# An antibody Fv against ribosomal protein uS8c

The binder covered a stretch of β-strands and adjoining loops on small ribosomal subunit protein uS8c from Pavlovaceae. This surface offered exposed aliphatic and aromatic side chains, bordered by several arginines and a glutamate.

Target sequence: MINDTISDMLTRIRNASQAKHQIVKVRATKITEAIAKILLDEGFILDFRQAELADKSKYILISLKYKRNRTKDPIIESIQRVSRPGLRLYTSYAELPSGTSNTRTLILSTSKGLMTSHQARMQKLGGEILCYIW

Starting Fv: VH: QVQLVQSGAEVKKPGASVKVSCKASGYTDTIYEMHWVRQAPGQGLEWMGYIYNIARHAEYNQKFKDRVTMTRDTSTSTVYMELSSLRSEDTAVYYCARWELPGENTGYWGQGTLVTVSS VL: DVVMTQSPLSLPVTLGQPASISCRSSQSLLDDEGDNQLHWFQQRPGQSPRRLIYKASNRDSGVPDRFSGSGSGTDFTLKISRVEAEDVGVYYCSQSVQSTDTFGGGTKVEIK

Binder residues carry H: or L: for the heavy or light chain, target residues have no prefix, and numbering is sequential along each chain. All structures and outcomes were computed rather than measured, with each effect judged by comparing modelled interfaces.

At the start, CDR-H2 lay against Leu87 and Leu89, while H:Ile31 and H:Leu101 met Val82. H:Glu33 and L:Asp101 formed salt bridges with Arg84. Each variant was made from the best design so far, called the parent sequence.

## Variant 1

H:R56K/H:G103N/L:E33D/L:Q98G improved predicted binding. In CDR-L1, the shorter L:Asp33 kept the glutamate's salt bridge with Arg14 and added a hydrogen bond to Thr11. L:Gly98 preserved a backbone hydrogen bond to Arg84, which needed no side chain.

H:Lys56 gave up the arginine's salt bridge with Glu95, H:Asn103 found no lasting partner, and H:Ile54 lost Pro97. The Thr11 bond may have helped, but the contacts did not fully explain the gain. This variant became the parent sequence.

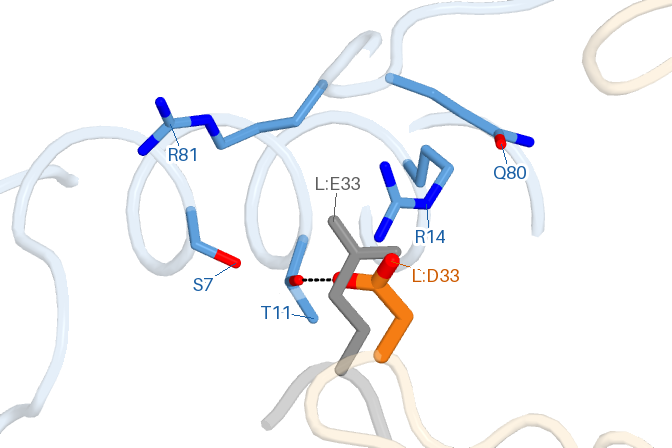
L:E33D is shown near Thr11 and Arg14, with the old side chain gray, the new one orange and target residues blue. Dashes in these pictures mark polar contacts in a single prediction; a bond that most other predictions lack is treated as absent in the text.

## Variant 2

H:D29E/H:E104L/L:S96Y underperformed the parent sequence in silico and was dropped. In CDR-H1, H:Asp29 had hydrogen-bonded to the backbone of Ser98, whereas H:Glu104 and L:Ser96 had only grazed Trp134 and Arg84, respectively. The variant could not be placed reliably. Glutamate may have overreached the backbone bond, or tyrosine may have crowded Arg84.

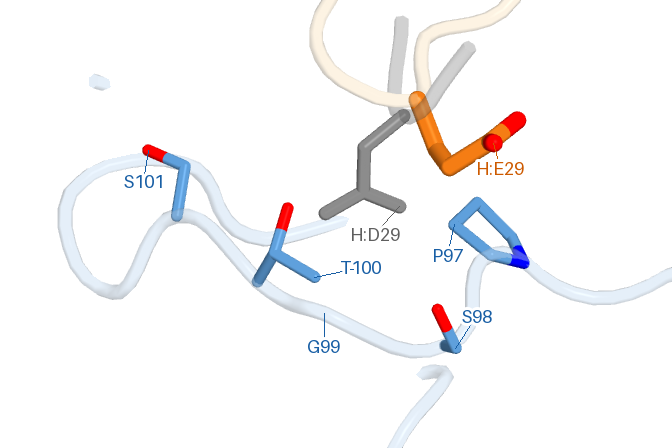
H:D29E is shown beside Pro97, Ser98 and Gly99.

## Variant 3

Predicted binding was reduced by H:I31W/H:Y50W/L:D33W/L:G98Q. H:Trp31 kept Tyr132 but exchanged Val82 and Leu106 for Pro97 and Ile129. H:Trp50 rested against Arg84 and Leu87 without the tyrosine's hydrogen bond to Arg84, while L:Gln98 kept its backbone bond.

L:Trp33 spread over a patch including Leu10, Ile79 and Arg81 and made a backbone bond to Arg14, giving up the aspartate's salt bridge and Thr11 bond. Nearby, L:Asp32 and L:Asp35 gained salt bridges with Arg81 and Arg14. The new contacts apparently did not repay those lost, and the parent sequence stayed.

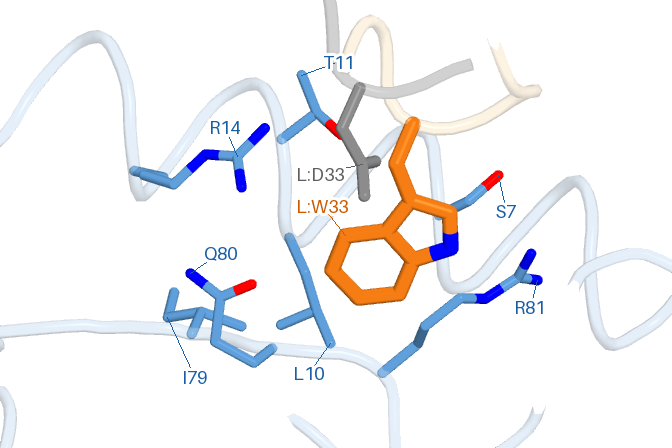
L:D33W is shown among Leu10, Thr11, Arg14, Ile79 and Arg81.

## Variant 4

With H:A55F/H:H57L/L:D32I, predicted binding was greatly reduced, and the mutations were discarded. In CDR-H2, H:Ala55 had sat at the edge of Leu89, Tyr90 and Glu95, and H:His57 had covered Leu87 and Leu89. L:Asp32 had only brushed Pro85. No dependable complex emerged, but phenylalanine may have been too large at H:55, and leucine may have replaced a flat ring poorly.

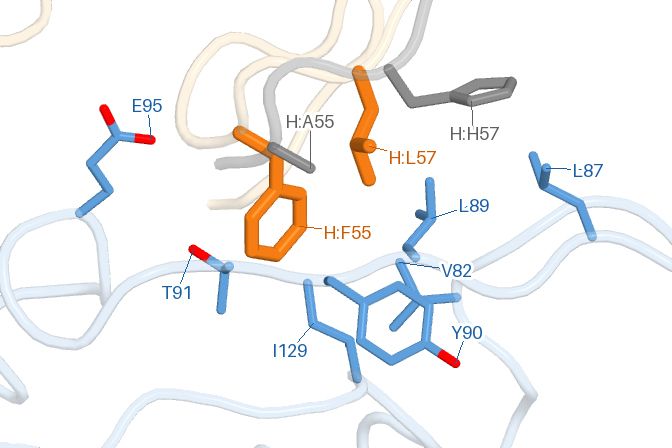
H:A55F/H:H57L is overlaid on the parent's pose near Leu87, Leu89 and Tyr90.

## Variant 5

H:H57F/H:W99Q/H:L101M outperformed the parent sequence in silico and replaced it. H:Phe57 covered Leu87 and Leu89 as histidine had, with a nonpolar ring that plausibly suited the leucines better. In CDR-H3, flexible H:Met101 lay against Tyr132 and Trp134, whereas leucine had met Val82. Methionine's polarizable sulfur often pairs well with aromatic rings. Neither residue at H:99 engaged the target steadily.

Elsewhere, H:Thr30 gained a hydrogen bond to Tyr132, and H:Ile54 reached Glu95 and Pro97. H:Ile31 left Leu106 and Tyr132, and H:Pro102 left Gln80. No single mutation could be credited.

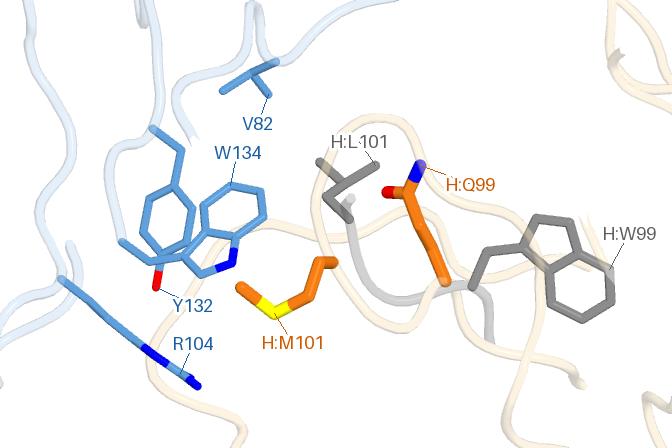
H:L101M/H:W99Q is shown with Val82, Tyr132 and Trp134.

## Variant 6

H:D29H/H:A55M sharply reduced predicted binding and was not kept. H:Asp29 had rested on Pro97 and bonded to the backbone of Ser98 and Gly99, while H:Ala55 had touched Leu89. The new binding mode was uncertain. Histidine may have been a poorer partner for backbone amides than a carboxylate, or methionine may have lacked room.

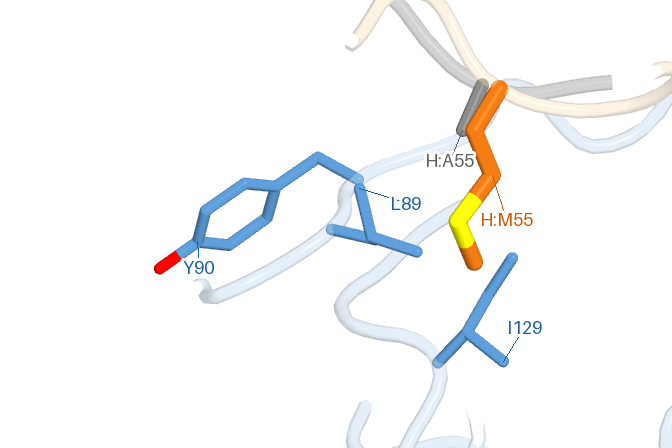
H:A55M is overlaid on the parent's pose beside Leu89, Tyr90 and Ile129.

## Variant 7

H:I31V/H:F57K/H:M101L/L:D101V underperformed by a wide margin in silico, leaving the parent sequence in place. H:Ile31 had contacted Val82 and Ile129, and H:Met101 had contacted Tyr132 and Trp134. Without a trustworthy model, their replacements were hard to judge. The other mutations offered likelier causes: lysine put a charge where phenylalanine had covered leucines, and L:Val101 could not form the salt bridge with Arg84.

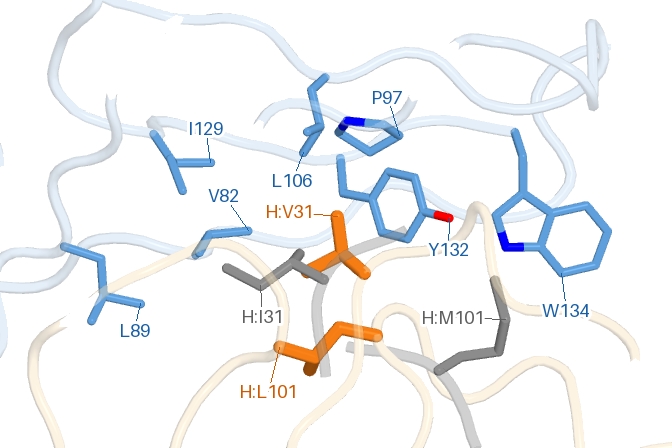
H:I31V/H:M101L is shown with Val82, Ile129, Tyr132 and Trp134.

## Variant 8

Predicted binding fell steeply with H:E33G/H:A55W/H:F57I, and the parent sequence was retained. Glycine removed the heavy-chain carboxylate that had paired with Arg84, tryptophan added bulk where alanine had met Leu89, and isoleucine removed the ring over Leu87 and Leu89. Any of these could explain why the Fv found no convincing placement.

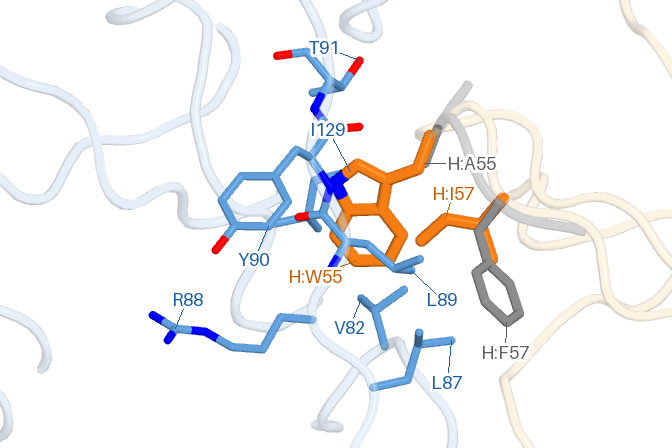
H:A55W/H:F57I is overlaid on the parent's pose near Leu87, Leu89 and Tyr90.

## Variant 9

H:D29S/H:M101L/L:S99G greatly underperformed in silico and was set aside. Its geometry remained unresolved. Serine lacked the charge and reach of H:Asp29 at the Ser98–Gly99 backbone, and branched leucine may have fitted Tyr132 and Trp134 less well than methionine. L:Ser99 had only skimmed Arg84, though glycine could have loosened CDR-L3.

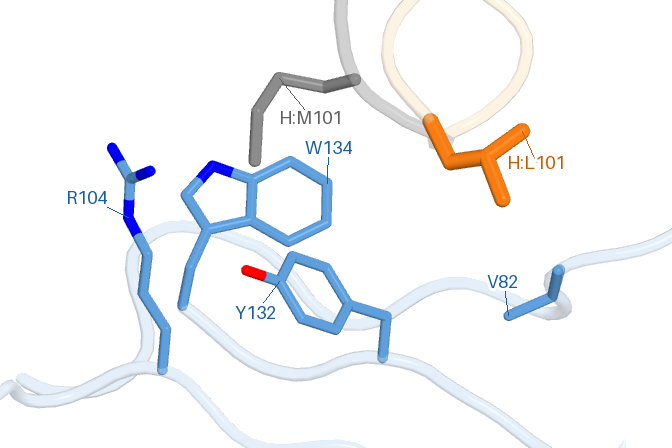
H:M101L is overlaid on the parent's pose beside Val82, Tyr132 and Trp134.

## Variant 10

A large reduction in predicted binding followed H:D29N/H:F57L/L:D33Y/L:G98N, so the parent sequence stood. The variant lost the carboxylates facing the Ser98 loop and Arg14, along with the ring over Leu87 and Leu89. Asparagine at L:98 could in principle have kept the backbone bond to Arg84. With no reliable structure, these effects could not be separated.

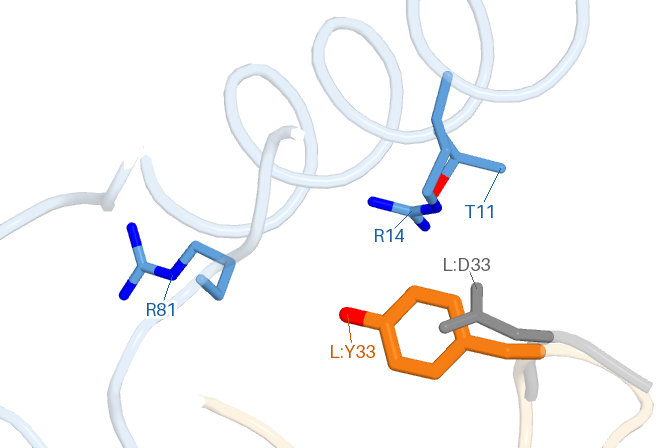
L:D33Y is overlaid on the parent's pose near Thr11, Arg14 and Arg81.

## Variant 11

H:M101L/H:N103G/L:D33E, all returns to starting residues, reduced predicted binding. H:Leu101 touched Val82 and Tyr132 but missed Trp134, and H:Gly103 lost the asparagine's hydrogen bond and packing with Gln80. H:Thr30 and H:Pro102 also let go of Tyr132, and H:Ile54 of Ile129. Because L:Glu33 kept the Arg14 salt bridge, the CDR-H3 mutations seemed the likelier cause. None was carried forward.

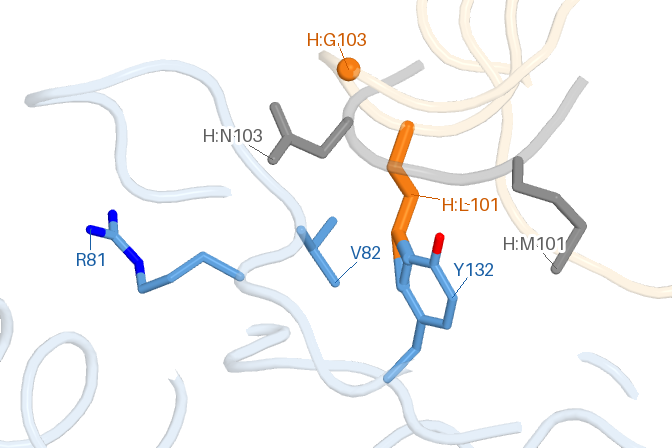
H:M101L/H:N103G is shown near Arg81, Val82 and Tyr132, with the parent laid onto the variant's pose.

## Variant 12

With H:I31V/L:D60S, predicted binding was improved, giving a new parent sequence. In CDR-H1, the smaller H:Val31 kept Val82 but no longer reached Ile129. In CDR-L2, neither residue at L:60 made a persistent contact with the target. The contacts did not explain the gain.

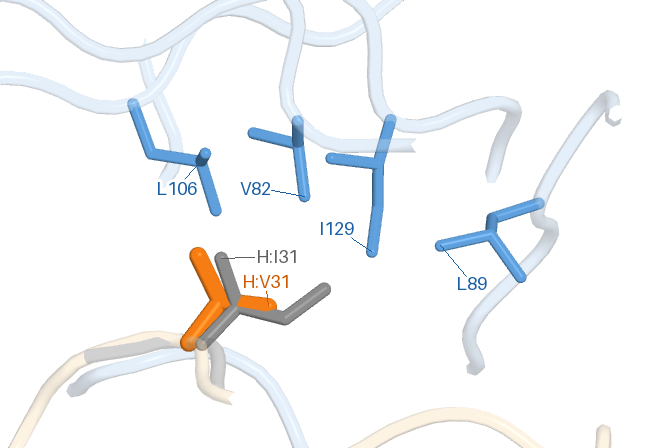
H:I31V is shown with Val82, Leu89, Leu106 and Ile129.

## Variant 13

H:Y27P/H:D29R/H:Y50K/H:F57Q strongly underperformed in silico and was discarded. H:Tyr27 had hydrogen-bonded to Arg104 and Tyr132, which proline's side chain could not do. Arginine reversed the charge facing the Ser98 loop, lysine risked repelling Arg84 where tyrosine had packed, and glutamine offered Leu87 and Leu89 a polar group. These remained possible causes, since the complex could not be modelled with confidence.

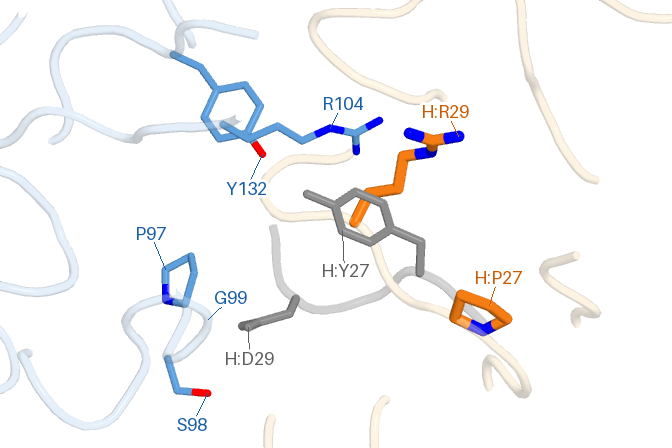
H:D29R/H:Y27P is overlaid on the parent's pose near Ser98, Gly99, Arg104 and Tyr132.

## Variant 14

Predicted binding was much reduced by H:D29M/H:I54N/H:M101H, and the parent sequence remained. H:Ile54 had made a backbone bond to Thr91 while nestling among Glu95, Pro97 and Ile129, a largely nonpolar setting that asparagine probably suited less. H:Met29 could not reproduce the aspartate's hydrogen bonds, and histidine changed the shape and polarity facing Tyr132 and Trp134. No credible pose was available to test these ideas.

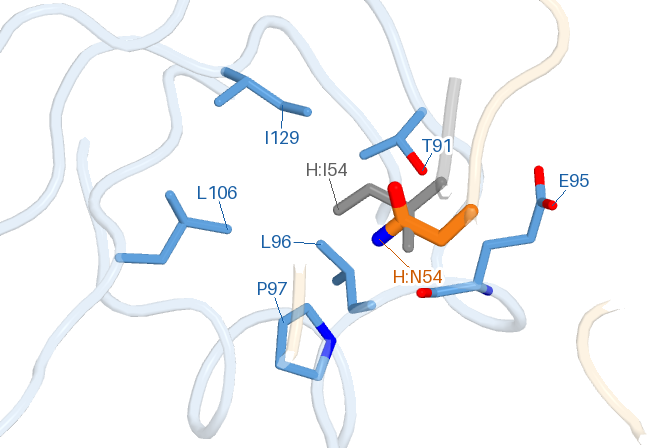
H:I54N is overlaid on the parent's pose among Thr91, Glu95, Pro97 and Ile129.

## The resulting design

Variant 12 was the best overall, with a confidently modelled interface and predicted binding greatly improved over the start. It carried H:I31V/H:R56K/H:H57F/H:W99Q/H:L101M/H:G103N and L:E33D/L:D60S/L:Q98G.

Final Fv: VH: QVQLVQSGAEVKKPGASVKVSCKASGYTDTVYEMHWVRQAPGQGLEWMGYIYNIAKFAEYNQKFKDRVTMTRDTSTSTVYMELSSLRSEDTAVYYCARQEMPNENTGYWGQGTLVTVSS VL: DVVMTQSPLSLPVTLGQPASISCRSSQSLLDDDGDNQLHWFQQRPGQSPRRLIYKASNRSSGVPDRFSGSGSGTDFTLKISRVEAEDVGVYYCSQSVGSTDTFGGGTKVEIK

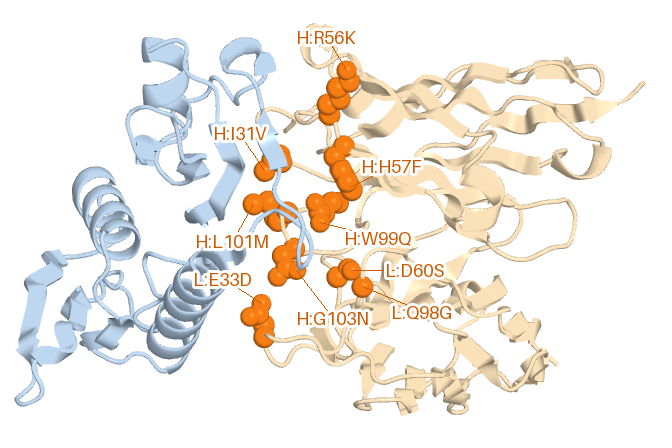
The final complex is shown with the target pale blue, the binder pale orange and side chains that differ from the start as orange spheres.

## What the predictions favored

At the polar sites, the predictions favored carboxylates: H:Glu33 and L:Asp101 for Arg84, L:Asp33 for Arg14 and Thr11, and H:Asp29 for the Ser98–Gly99 backbone. H:Tyr27 and H:Thr30 added hydrogen bonds to Tyr132, H:Asn103 bonded to Gln80, and framework H:Arg72 paired with Glu95.

On the nonpolar surface, they favored aromatic rings at H:52 and H:57 over Leu87 and Leu89, isoleucine at H:54, a small residue at H:55, a compact aliphatic one at H:31 and methionine at H:101.

Because mutations always came in groups, the warnings for single positions remained inferences. The predictions argued against replacing H:Asp29, enlarging H:Ala55, removing the ring at H:57, or taking away the acidic partners of Arg84 and Arg14.